Substitutions in a minibinder against a bacterial DUF985 protein

The starting design is a helical minibinder that rests its second and third helices against a bacterial DUF985 domain-containing protein. All structures and binding outcomes here come from computation rather than measurement.

Target: MSLNAAQIIKSLELTAHPEGGYFRETYRSLGDIHKDSVEPGMTGSRSYSTAIYFLLDRNRPSKFHRIKSDEIWHFHLGSAIDIVEIDESGQAIVTTLGAGIDQGQTLQHVVAKNRWFGARLHPSGREDFGLVSCTVAPGFDFADFAMATKEDLGTANGLNDHQDLIP

Starting design: SEEEEELRERLVERLEEIIELAKAVLERYEREQENEEDEKEKDKLEVGKIQIMMGILSLERVKENPENMEAMIEAMEAVLEELEKR

This is the structural model for those sequences.
Amino acid sequence: MSLNAAQIIKSLELTAHPEGGYFRETYRSLGDIHKDSVEPGMTGSRSYSTAIYFLLDRNRPSKFHRIKSDEIWHFHLGSAIDIVEIDESGQAIVTTLGAGIDQGQTLQHVVAKNRWFGARLHPSGREDFGLVSCTVAPGFDFADFAMATKEDLGTANGLNDHQDLIP
Amino acid sequence: SEEEEELRERLVERLEEIIELAKAVLERYEREQENEEDEKEKDKLEVGKIQIMMGILSLERVKENPENMEAMIEAMEAVLEELEKR
Repeated sequence: MSLNAAQIIKSLELTAHPEGGYFRETYRSLGDIHKDSVEPGMTGSRSYSTAIYFLLDRNRPSKFHRIKSDEIWHFHLGSAIDIVEIDESGQAIVTTLGAGIDQGQTLQHVVAKNRWFGARLHPSGREDFGLVSCTVAPGFDFADFAMATKEDLGTANGLNDHQDLIP
Repeated sequence: SEEEEELRERLVERLEEIIELAKAVLERYEREQENEEDEKEKDKLEVGKIQIMMGILSLERVKENPENMEAMIEAMEAVLEELEKR
């Protein structure tokens, strides 16, 4: 039997994520990076690392946001996921995360710190969900989190193709 | 130490106060969004609601770490101050 979004949400105990999709934190390192050793721009200490399960459905994409740590996406199940980033030159770049490794998809992708990014299910997928894990190091902290405004994204080349990800 | 415990207790009190303020602002945003007819303004209200909800989730988690708690409280205060200008 194939799994669907509702079964996965129940089995993995996922809850709605405010930015879109469903998640649960599965790991938070007990060790901390001291506040004097964190990256410039961070305030306070950070866990060494955090991880979540993250599930996207077809109706609720993850809208453009950023954090101050690198975030690694690890594909698990379901339809492929497009990760859309605004790079340093101001261009929208698409990476397709999925099982089709012989078709230009990748199983793992790093979103570099301080990049605006969002994500949606790839249009050609047949499943109503895509399931990944996301790892963040230094660990996730709300003090680092921001949703993009249209002004933050304003002049990015190719953004018109990603209007569904604009908050 | 007693000084560290007293600081933690004060920060927990601040954290609870800011969570309650955040919930009040969230409720106001929900009411305004229900009454708003302009789709662009509805979208702005939704972004604000997301920011508030992320803050509440994070504040609930960090009660055991005073260094992060103060940074989180300050971040949330700044978010709420901007959102209250609406």

The binder's Met54 lies among the target's His17, Pro18, Phe140, Phe142 and Phe145. Binder Met72, Ala75 and Met76 also meet target Phe142, while binder Arg61 forms a salt bridge with target Glu25. This design is the first running best, and each new design is made from, and compared with, the running best.

1. Q: What does V47Y/E67Q do? A: Predicted binding is weaker. Val47 in helix 2 packs against target Pro167, while Glu67 in helix 3 only grazes the target. Tyrosine's bulk may fit poorly, but the variant has no reliable pose to confirm this.

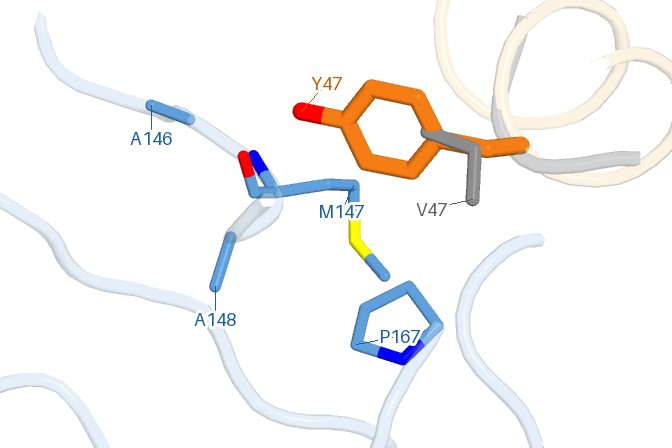
V47Y laid onto the earlier pose near target Met147 and Pro167, with the old side chain gray, the new one orange and target residues blue. In every panel, a dashed line is a polar contact in that particular model; a bond that most other predictions lack is treated as absent in the text.

2. Q: How does I50H/S58M fare, both in helix 2? A: It is predicted to bind more weakly. Ile50 contacts target Pro18 and Met147, and Ser58 meets target Phe142. The new pose is uncertain; a polar ring on that nonpolar patch or a longer side chain at 58 could be responsible.

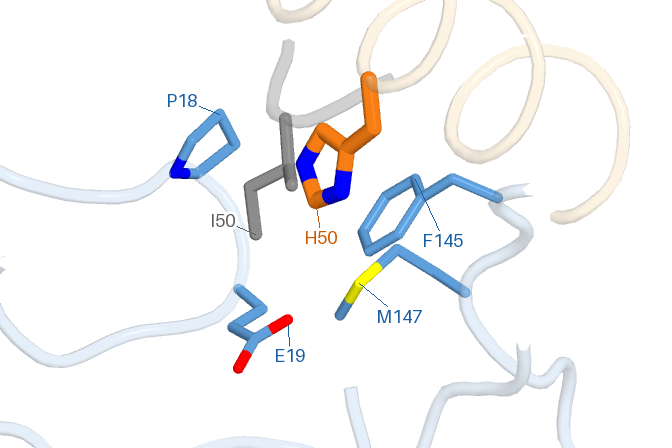
I50H beside target Pro18, Phe145 and Met147.

3. Q: What about M54D/S58A? A: The pair is expected to reduce affinity, and no dependable pose emerges. Alanine merely removes a hydroxyl, so the likelier cost is replacing Met54 with a charge among the target's aromatic rings.

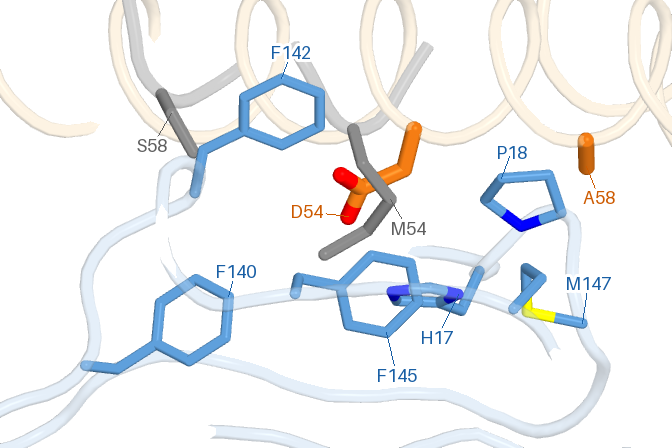
M54D/S58A among target His17, Pro18, Phe140, Phe142 and Phe145.

4. Q: What follows from I50V/E67R? A: Predicted binding is stronger, making this the running best. Val50 keeps target Met147 and trades Pro18 for Phe145. Arg67 reaches further than glutamate, hydrogen-bonding to the backbone of target Ser29 and Leu30. Binder Asp43 also gains contacts, while Met54 and Asn68 lose some, so the benefit may be spread out.

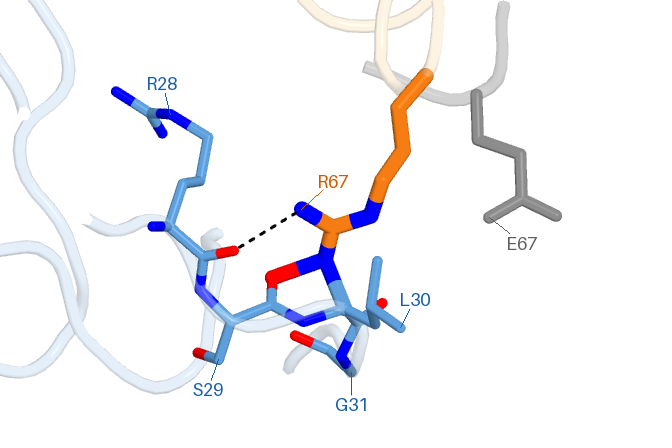
E67R near target Ser29 and Leu30, with the old binder laid onto the new pose.

5. Q: And G55L/A75L, one leucine in each helix? A: Predicted binding is weaker. Gly55 brushes target Phe142 and Ala75 packs against it. Larger side chains may crowd that ring, though the variant cannot be placed with confidence.

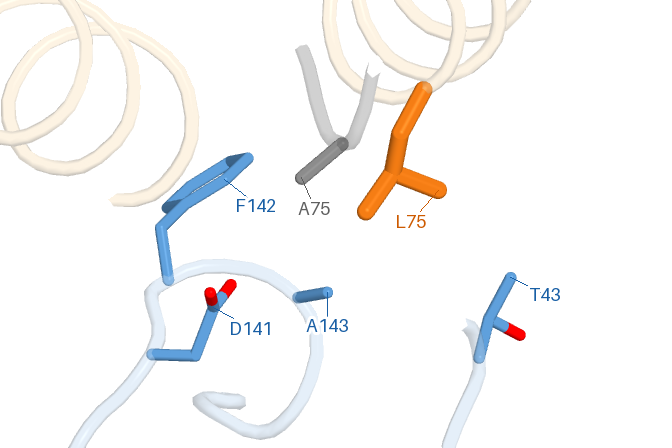
A75L near target Asp141, Phe142 and Ala143.

6. Q: How does Q51F/R61I compare? A: It is predicted to bind far more weakly, with no trustworthy pose. Gln51 lightly touches target Phe142, Ala143 and Phe145, where a rigid ring may not fit. Isoleucine also gives up Arg61's salt bridge to target Glu25. The two effects cannot be separated.

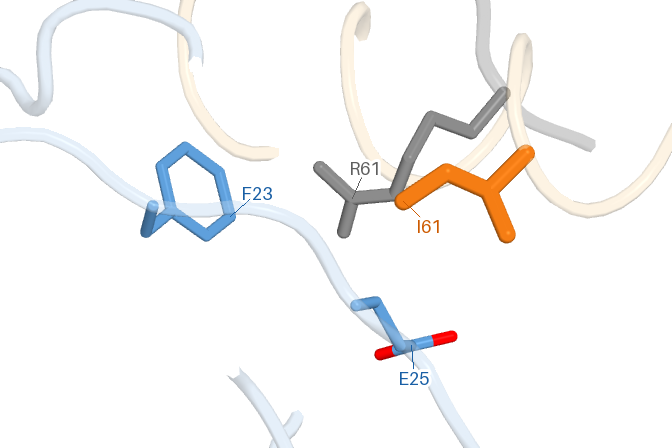
R61I beside target Phe23 and Glu25.

7. Q: What does Q51K/A75S bring? A: It is expected to enhance affinity and becomes the running best. Lys51 turns a glancing contact into hydrogen bonds with the backbone of target Ala143 and Phe145, plausibly because its amine suits exposed carbonyls. Ser75 retains alanine's contact with target Phe142, although Arg67 loses its bond to target Ser29.

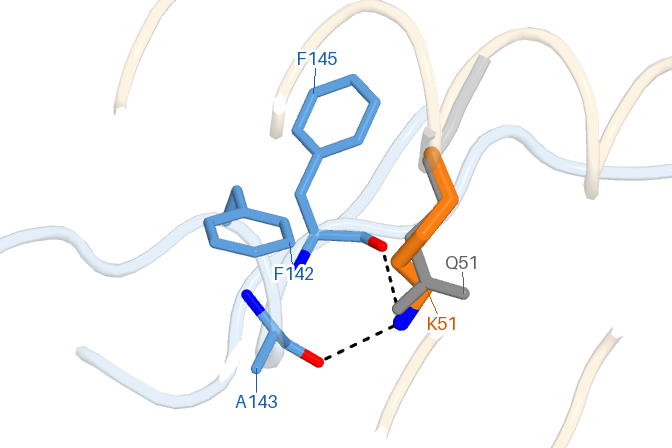
Q51K beside target Phe142, Ala143 and Phe145.

8. Q: What happens with K40Y/S58A? A: Predicted binding is essentially unchanged, and the running best stays. In helix 2, Tyr40 replaces lysine's salt bridge to target Glu151 with a hydrogen bond. Ala58 meets target Phe142 as serine does, suggesting that the hydroxyl is dispensable.

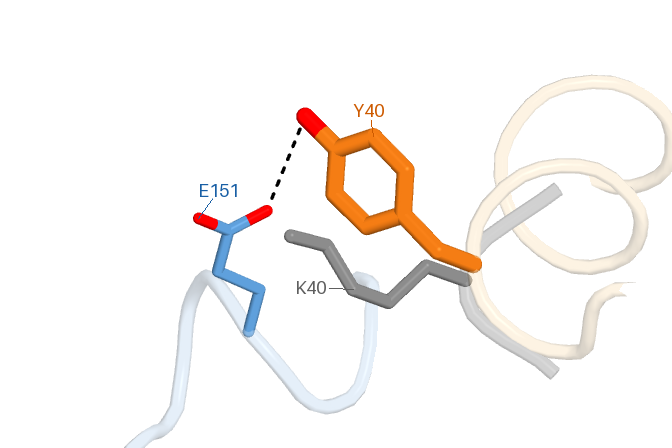
K40Y beside target Glu151.

9. Q: Where does V50I/K51M lead? A: Predicted binding is weaker. Ile50 returns to target Pro18, and Met51 packs against target Phe142, Phe145, Ala146 and Met147 but cannot make lysine's hydrogen bonds. Despite further contacts from binder Met54 and Asn68, the gains apparently do not repay those bonds and Ser75's lost packing.

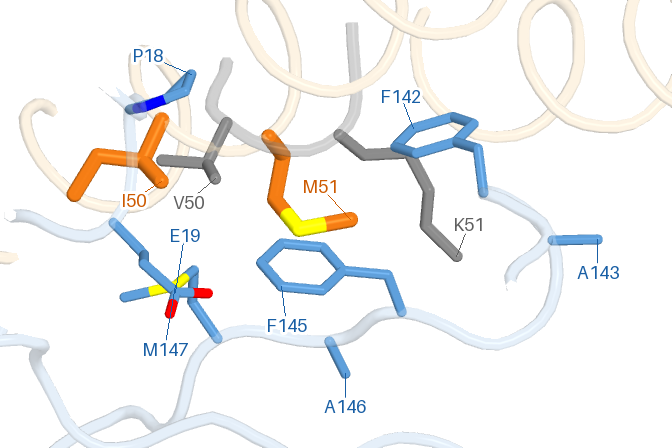
V50I/K51M near target Pro18, Phe142, Phe145 and Met147.

10. Q: What is the effect of K40S/V79I? A: It is expected to reduce affinity sharply, and the pose is unresolved. Serine is probably too short to reach Lys40's partner, target Glu151. In helix 3, isoleucine adds bulk where Val79 already meets target Phe142. Either could matter.

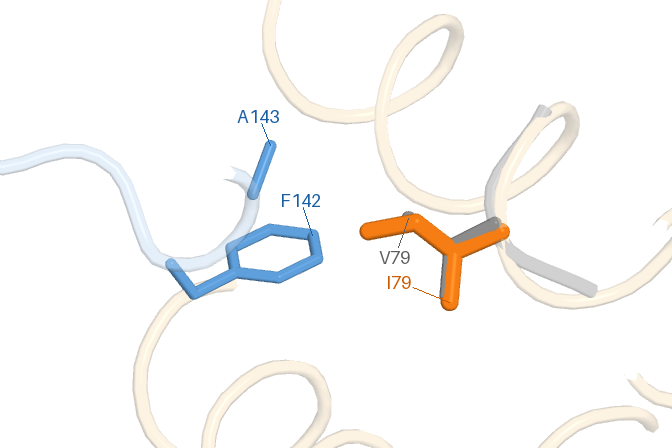
V79I beside target Phe142 and Ala143.

11. Q: How about V50T/M53K? A: This design is predicted to bind more tightly and is carried forward. Thr50, similar to valine in shape, adds target Pro18 to Phe145 and Met147. Lys53 keeps methionine's contact with Pro18, presumably through its carbon chain. Binder Met54 now also reaches target Phe23 and Phe142, which may reflect closer seating.

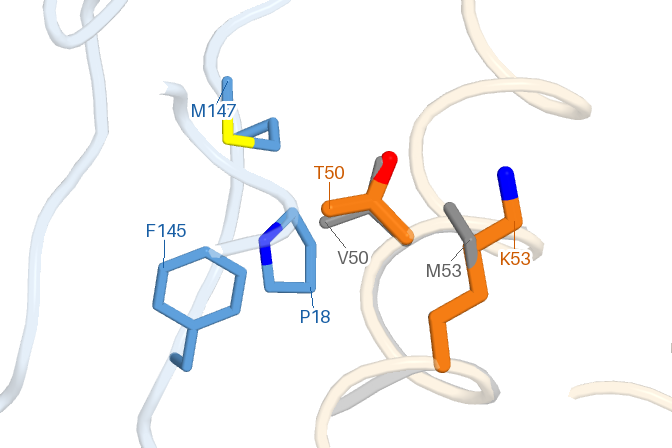
V50T/M53K beside target Pro18, Phe145 and Met147.

12. Q: What does R61M/E70R change? A: Predicted binding is stronger, giving a new running best. Arg61 pairs with target Glu25 but lies near the like-charged target Arg28. Met61 sheds both interactions and packs against target Phe23, perhaps reaching it more readily than the isoleucine tried earlier could. Position 70 has no stable target contact before or after, so its contribution is unclear.

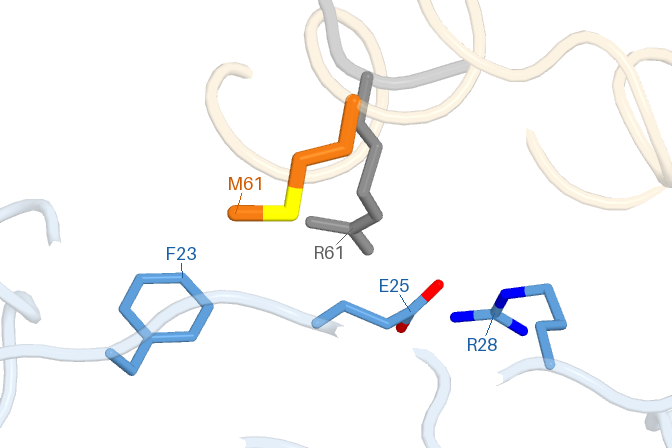
R61M near target Phe23, Glu25 and Arg28.

13. Q: How does V47F/S58F turn out? A: Predicted binding is much weaker. Phe47, like valine, only skims the target. Phe58 meets target Phe23 and Phe140 in place of Phe142, while Met54 loses Phe23. The added ring may compete with Met54 for space.

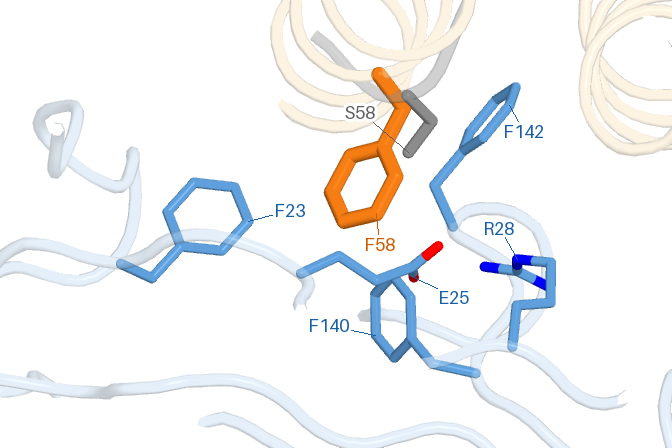
S58F among target Phe23, Phe140 and Phe142.

14. Q: What comes of M54G/G55I? A: It is predicted to bind far more weakly, with no credible pose. Glycine removes the side chain that fills the target's aromatic cluster, probably leaving a cavity, and isoleucine adds bulk beside target Phe142.

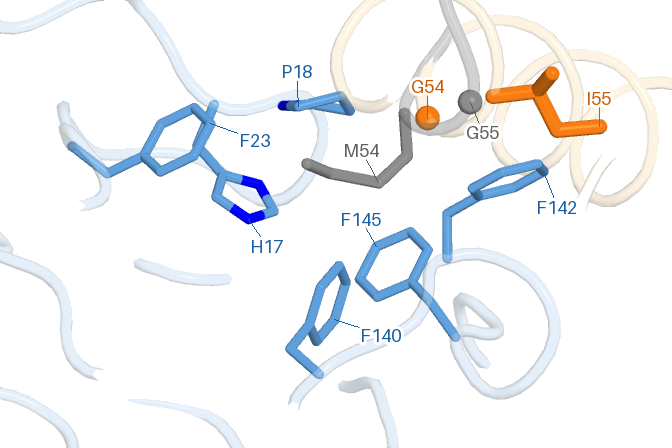
M54G/G55I laid onto the earlier pose near target His17, Pro18, Phe140, Phe142 and Phe145.

15. Q: What does M54L/N68H do? A: It is expected to enhance affinity and becomes the running best. Leu54 keeps methionine's contacts except target Phe23, preserving a nonpolar filling. In helix 3, His68 packs against target Arg28 as asparagine does and adds a hydrogen bond to the backbone of target Ser29. Either substitution may contribute.

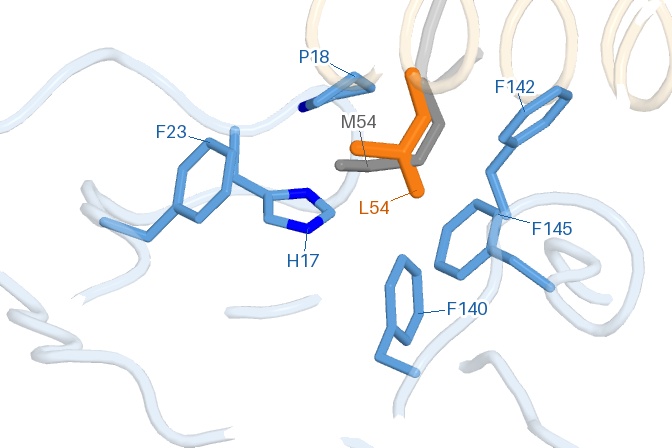
M54L among target His17, Pro18, Phe23, Phe140, Phe142 and Phe145.

That design is the overall best and is predicted to bind far more tightly than the start, with a confidently modelled interface. It carries I50T/Q51K/M53K/M54L/R61M/E67R/N68H/E70R/A75S.

Final design: SEEEEELRERLVERLEEIIELAKAVLERYEREQENEEDEKEKDKLEVGKTKIKLGILSLEMVKENPRHMRAMIESMEAVLEELEKR

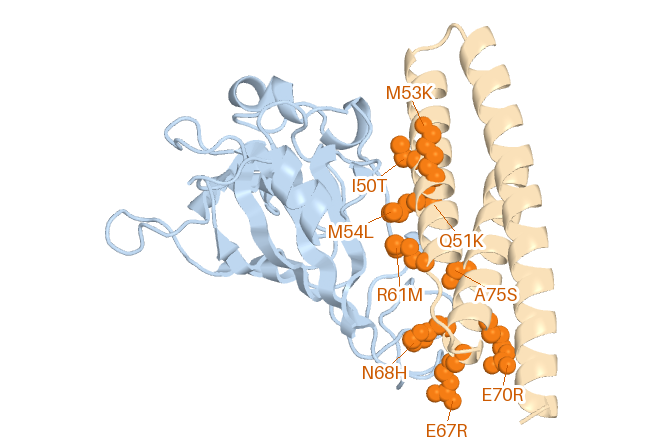
The final complex, with the target pale blue, the binder pale orange and side chains that differ from the start as orange spheres.

Because substitutions come in pairs, individual preferences remain inferences. The predictions favor a nonpolar center: leucine or methionine at binder position 54 in the target's aromatic cluster, Leu57 and Met61 against target Phe23, and Met72, Met76 and Val79 around target Phe142. Compact side chains suit positions 50, 58 and 75.

At the rim, they favor polar partners: binder Lys51 and His68 for the target's backbone, with Arg67 and Asp43 forming salt bridges to target Asp32 and Lys150 in the final model. They argue against aspartate or glycine at 54, aromatic rings at 47, and added bulk at 55, 58, 75 or 79, near the target's Phe142.